# Designing a minibinder against a Xenorhabdus bacteriophage protein

The target was a bacteriophage protein from Xenorhabdus, possibly a single domain of it. Its site lay near the N-terminus, where helices and loops presented a hydrophobic patch bordered by polar and charged side chains.

Target sequence: MINERLIFTETELSEFNDLMINSFLAQKLNLPLSGNARIWFAGEVDVQLKDGTKFDFNDPNIALPLIVKNKINIDHRESIKVGALASLSGFQHISAVDKAPVRAAMKVLLMMDRIEL

Starting binder, 92 residues: DNEFVFFFRNLIILKRKIREAGFDVSNPSDKEEIFRIVEDYIEENPELLREGGLFKVFGAEDDRDEIAKQFLYFLSQDPDSASEAFAKLEDQ

In silico complex, binder last:
Amino acid sequence: MINERLIFTETELSEFNDLMINSFLAQKLNLPLSGNARIWFAGEVDVQLKDGTKFDFNDPNIALPLIVKNKINIDHRESIKVGALASLSGFQHISAVDKAPVRAAMKVLLMMDRIEL
Amino acid sequence: DNEFVFFFRNLIILKRKIREAGFDVSNPSDKEEIFRIVEDYIEENPELLREGGLFKVFGAEDDRDEIAKQFLYFLSQDPDSASEAFAKLEDQ
Repeated sequence: MINERLIFTETELSEFNDLMINSFLAQKLNLPLSGNARIWFAGEVDVQLKDGTKFDFNDPNIALPLIVKNKINIDHRESIKVGALASLSGFQHISAVDKAPVRAAMKVLLMMDRIEL
Repeated sequence: DNEFVFFFRNLIILKRKIREAGFDVSNPSDKEEIFRIVEDYIEENPELLREGGLFKVFGAEDDRDEIAKQFLYFLSQDPDSASEAFAKLEDQ
């Protein structure tokens, strides 16, 4: 029930930091979050799983499988002055712009009804 | 359940409700109306008052008013400040 309510608008997502994105993605994927995952102090933002591994979309080994599996488009076209446009394949209204192309894709995942790992 | 995810999801819903009501968290003139929205939200969502949840994070044993005050505080913070503050409280 709570996981099905992890759907956000682009306006809401514009106020998210990486810790929030990582935390909500891990929860949305039903990954076993550590209760103490946010003890990684000042500067660097990490989410830790119960087995001690880090969940960080800035790691390509985390992000790329998610992008491919969920068919997220990343468009670097010249008309996008501030970064890249990410969108769900076949559903262009589910989209986000971000200076970091991978973060734009992660925001699209947080706009979707469900996501797959 | 992860308390960070739980808290910040509710914070985002509260921001949405405040915005839809036409109020601004940074406007002192709106403070009383915003506090009422927060209080109503807590009444509508009794899981916010579950034993050992946010009470434990905030050190506020059965103090509903303190939960509301904490939501008001976090509503006024930028995401990095809010995340850091909550993580420090969780780590206690």

The binder met this site with helices 1 and 6 and their adjoining loops. All structures and binding effects here were computed, so they are plausible estimates rather than measurements. Each design was made from, and compared with, the best one so far, called the parent. Changed positions are always the binder's.

## Around target N17 and F24

The first design changed S to M at position 83, and predicted affinity was much lower. The serine had hydrogen-bonded to target N17, whereas methionine only rested against target N17 and L19. Binder P79 also lost its packing there, suggesting that this spot suited a small polar group.

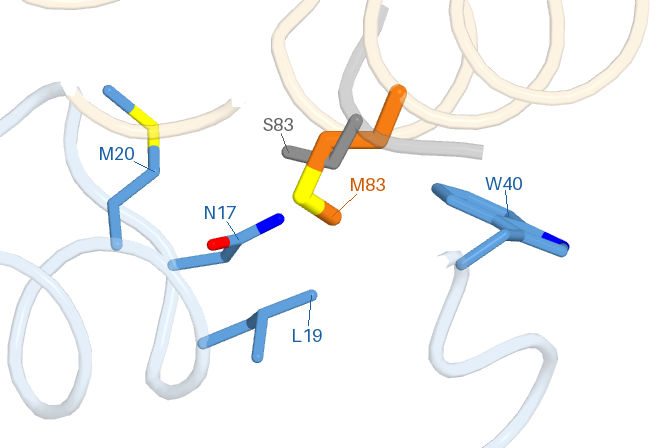
S to M at position 83 near target N17 and L19, with the old side chain gray, the new one orange and target residues blue. Each close-up shows one of several predicted models, with close polar atoms joined by dashes; some don't hold up in repeat predictions, and the text doesn't count them.

Changing R to K at position 9 gave higher predicted affinity, and this became the parent. Both side chains lay against target L6 and F24, so the contacts did not explain the gain. The slimmer lysine may have fitted more easily.

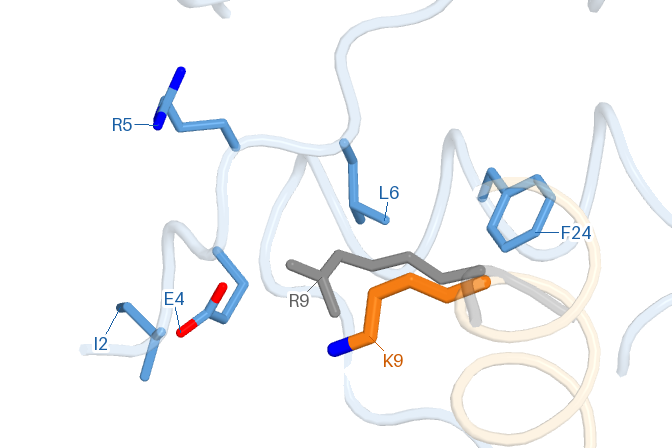
R to K at position 9, beside target L6 and F24.

Next came K back to R at position 9, R to N at 19, S to H at 83 and D to I at 91. Predicted affinity fell steeply, and no reliable binding arrangement emerged. In the parent, the last three positions had made polar contacts with target E15, N17 and R38, respectively.

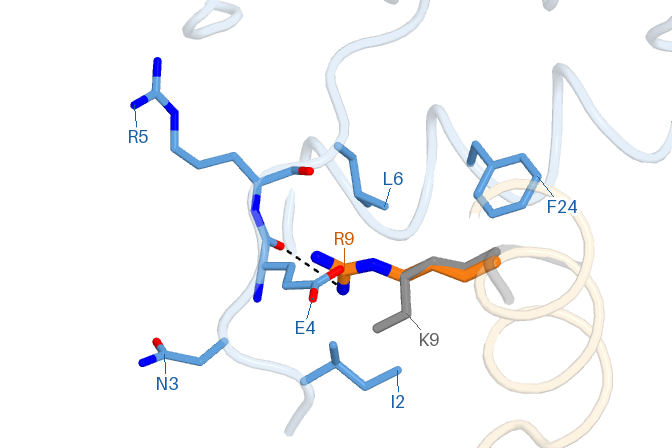
K to R at position 9, with target I2, L6 and F24.

With E to R at position 84, predicted affinity was far lower. Neither residue held a consistent target contact, yet the binder shifted and its D91 lost a salt bridge to target R38. The charge reversal presumably acted indirectly.

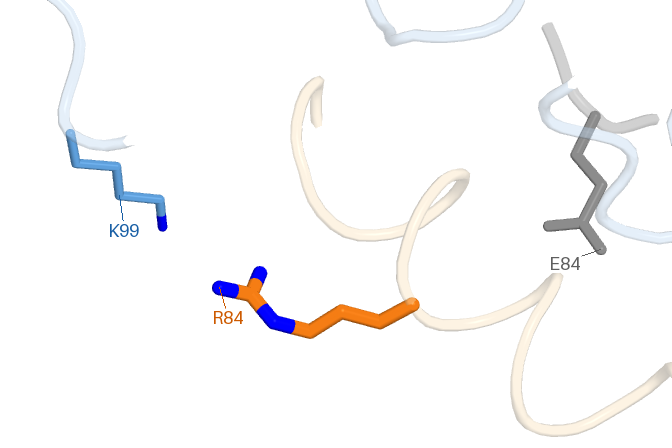
E to R at position 84 near target K99, with the old binder overlaid on the new pose.

Combining F to M at position 4, R to A at 16, D to I at 80 and A to Q at 87 made predicted affinity much lower. The binder moved, and position 4 left target L19, M20 and S23 for W40 and V47. Alanine could not keep the arginine's bonds to target E12 and the I7 backbone, nor isoleucine the aspartate's hydrogen bond to target N17.

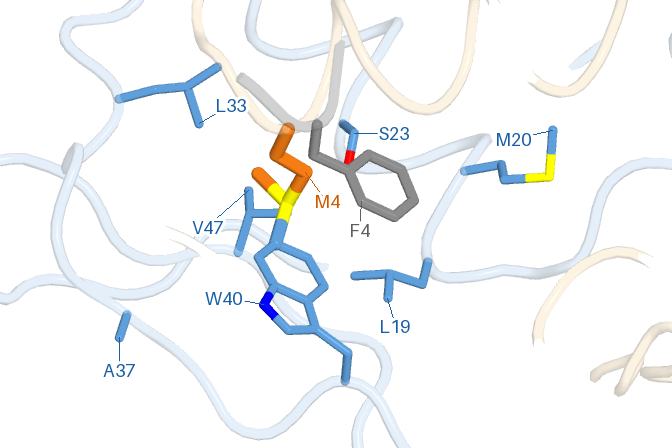
F to M at position 4, among target L19, M20, W40 and V47.

## The chain ends and the target's acidic edge

The following design changed D to M at position 1, I to L at 13, L to E at 48 and D to N at 91. Predicted affinity was higher, and all four were carried forward. The new methionine packed against target Q27, the leucine grazed target M1 and E4, and the glutamate reached target I2. Binder K9 and N45 also engaged target I2. A better hold on that N-terminal loop may have outweighed losing position 91's salt bridge to target R38, though no change was tested alone.

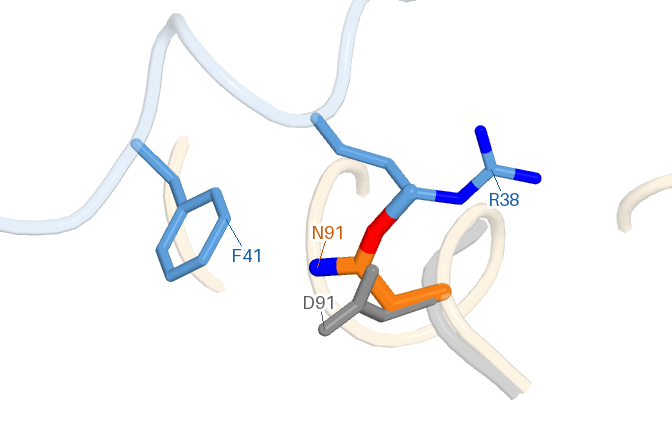
D to N at position 91, beside target R38 and F41.

Predicted affinity was lower after a lone change of R to H at position 16. The salt bridge to target E12 disappeared, and histidine found no lasting partner. Being shorter and mostly neutral, it probably could not supply the reach and charge that suited this glutamate.

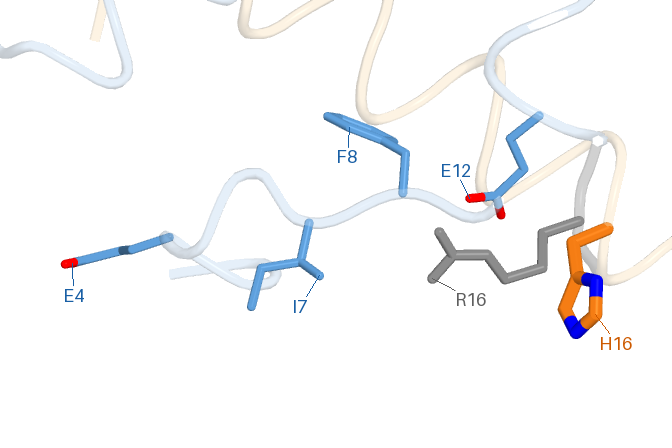
R to H at position 16, near target I7 and E12.

Changing F to L at position 4, R to H at 19, Y to E at 41 and E to K at 48 led to far lower predicted affinity. The binder's placement became uncertain. The parent's F4 ring had lain against target L19, M20, S23 and W40, and its R19 had paired with target E15; either loss could have mattered.

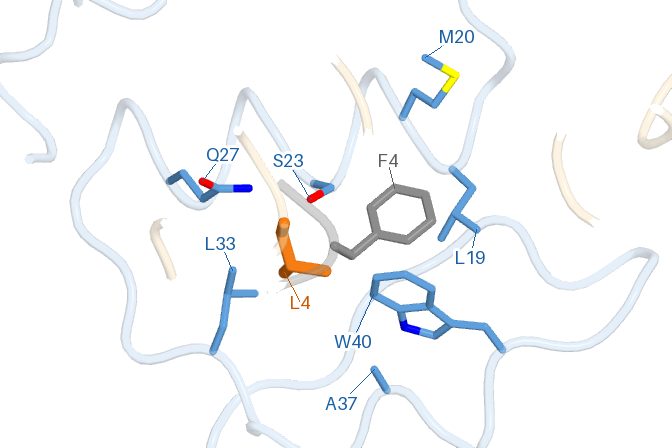
F to L at position 4, with target L19, M20, S23 and W40.

Another design carried M to V at position 1, F to L at 8, L to E at 13 and R to N at 16. Its predicted affinity was much lower, with no dependable pose. It gave up the ring that had covered target M20 and F24 and the charge facing target E12, so the cause could not be isolated.

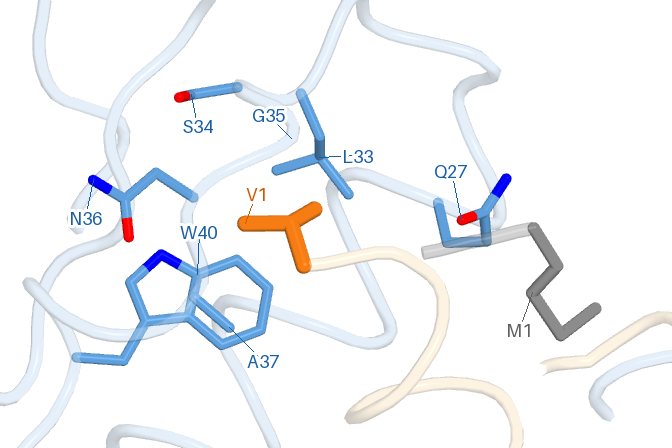
M to V at position 1 near target Q27 and L33, overlaid on the parent's pose.

## The middle of helix 1 and the start of helix 6

A single change, I to E at position 12, left predicted affinity far lower and the docking unresolved. Isoleucine had sat against target F8, E12 and F16. A carboxylate there would likely be partly buried among aromatic rings and repelled by the target's own glutamate.

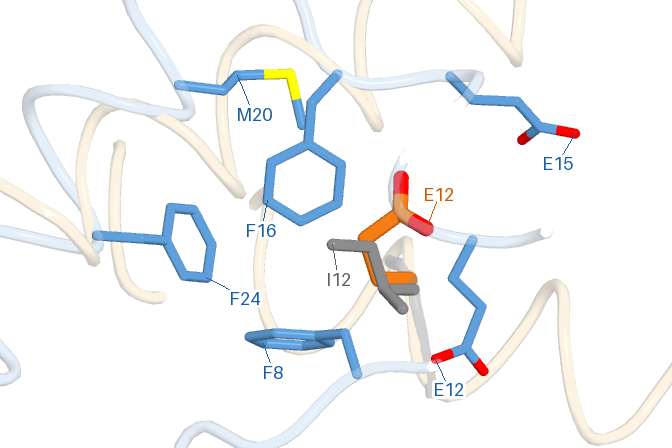
I to E at position 12 among target F8, E12 and F16, overlaid on the parent's pose.

For V to G at position 5, E to D at 48, P to F at 79 and S to A at 83, predicted affinity dropped sharply. No convincing complex formed in the prediction. Glycine removed a side chain that had nestled among target L6, S23, F24 and Q27, and alanine removed the hydroxyl that had bonded to target N17.

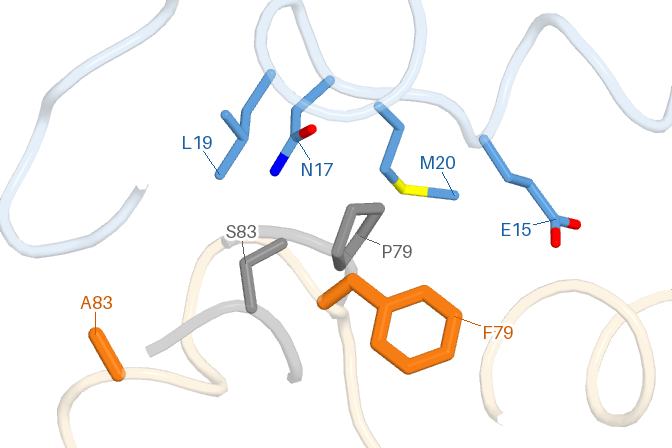
P to F at position 79 and S to A at 83 near target E15 and N17, overlaid on the parent's pose.

Then came K to A at position 9, I to V at 12, Y to M at 41 and P to A at 79. Predicted affinity was higher, making this the new parent. Valine kept the contacts with target F8, E12 and F16. A79 retained the backbone hydrogen bond to target N17 and now packed against target F16. A9 only brushed the target and lost lysine's bond to the target I2 backbone, while binder L13 gained contact with I2. Smaller side chains may have let the helices settle better, but the credit belonged to the set.

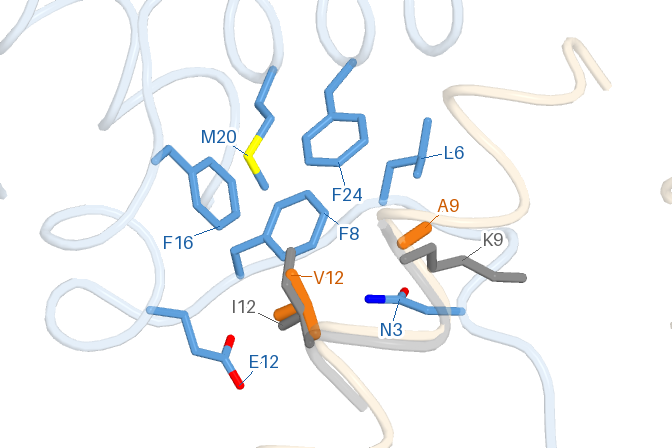
I to V at position 12 and K to A at 9, with target L6, F8, F16 and F24.

## The flanks of helices 1 and 6

Changing N to M at position 10, R to H at 16, A to R at 87 and K to Y at 88 produced much lower predicted affinity. The pose could not be trusted. Histidine at 16 had already been unfavorable alone, and bulky replacements for N10 and A87 may have disturbed their fit against target I2 and F41, respectively.

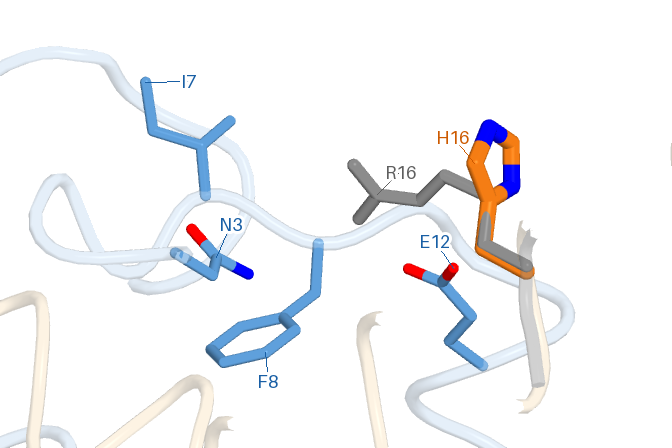
R to H at position 16 near target I7 and E12, overlaid on the parent's pose.

Predicted affinity was far lower with F to M at position 8, K to H at 15, E to V at 48 and D to V at 80. Methionine still touched target F24 but not M20, and valine at 80 lost the hydrogen bond to target N17. Binder F4 also came away from target L19 and M20, suggesting a loosened hydrophobic core.

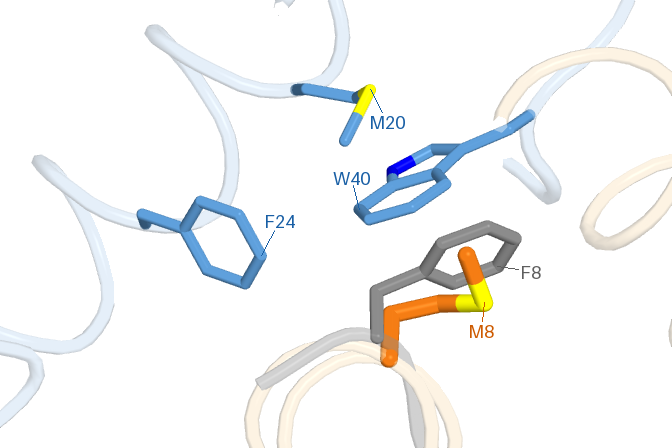
F to M at position 8, beside target M20, F24 and W40.

The combination of V to Q at position 5, R to E at 19, D to L at 80 and Q to Y at 92 had much lower predicted affinity. Its orientation on the target was undetermined. Relative to the parent, it put an amide into a largely nonpolar contact, an acid opposite target E15 and a hydrocarbon beside target N17, all plausible costs.

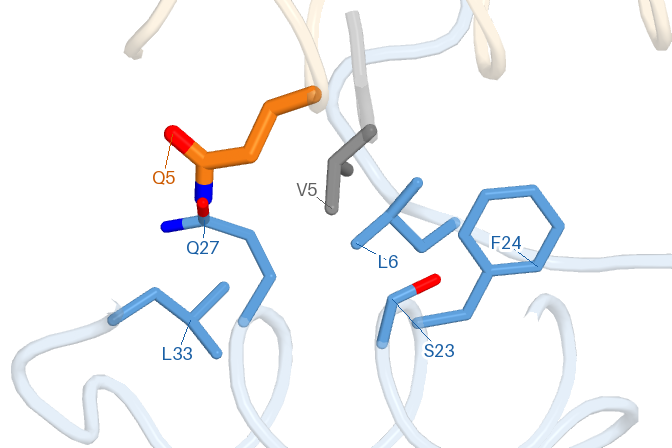
V to Q at position 5 among target L6, S23, F24 and Q27, overlaid on the parent's pose.

After A to Y at position 9, L to V at 13, R to N at 16 and E to S at 90, predicted affinity was far lower. Tyrosine packed against target L6, F8 and F24, but the binder shifted and its F4 left target L19, M20 and S23. Valine lost target M1 and I2, asparagine offered target E12 only a neutral hydrogen bond, and serine lost the bonds to the target A37 and R38 backbone.

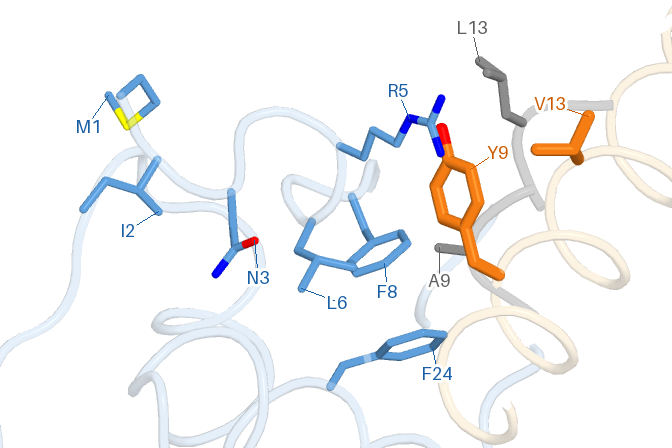
A to Y at position 9 and L to V at 13, with target I2, L6, F8 and F24.

## The whole interface

The best design was the one that introduced A9, V12, M41 and A79 while inheriting M1, L13, E48 and N91. Its predicted affinity was far higher than the starting binder's, and its interface was modelled with confidence.

Final binder: MNEFVFFFANLVLLKRKIREAGFDVSNPSDKEEIFRIVEDMIEENPEELREGGLFKVFGAEDDRDEIAKQFLYFLSQDADSASEAFAKLENQ

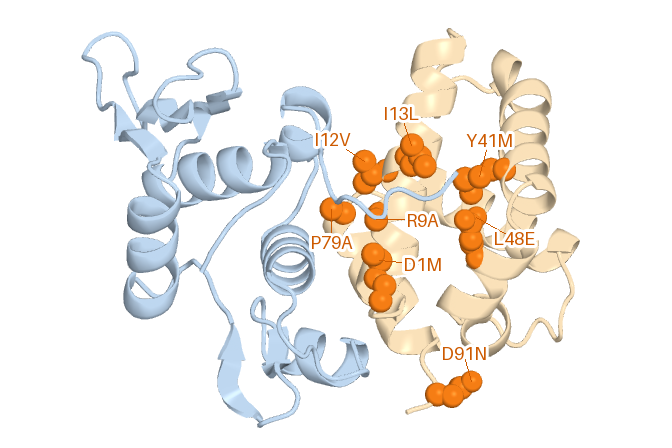
The final complex, with the target pale blue, the binder pale orange and side chains that differ from the start as orange spheres.

The predictions favored a hydrophobic face on helix 1: binder F4 and F8 over target M20 and its neighbors, V5 against target F24, and a branched nonpolar residue at 12 against target F8 and F16. Around it they favored arginines at 16 and 19 for target E12 and E15, and the short polar D80 and S83 for target N17. Alanines at 9 and 79 and leucine at 13, beside the target's N-terminus, belonged to the best combination.

The clearest things to avoid, each predicted to weaken binding alone, were glutamate at 12, histidine at 16, methionine at 83 and arginine at 84. Replacing the aromatics at 4 or 8, V5, R19 or D80 also looked unfavorable, though only in designs with several changes.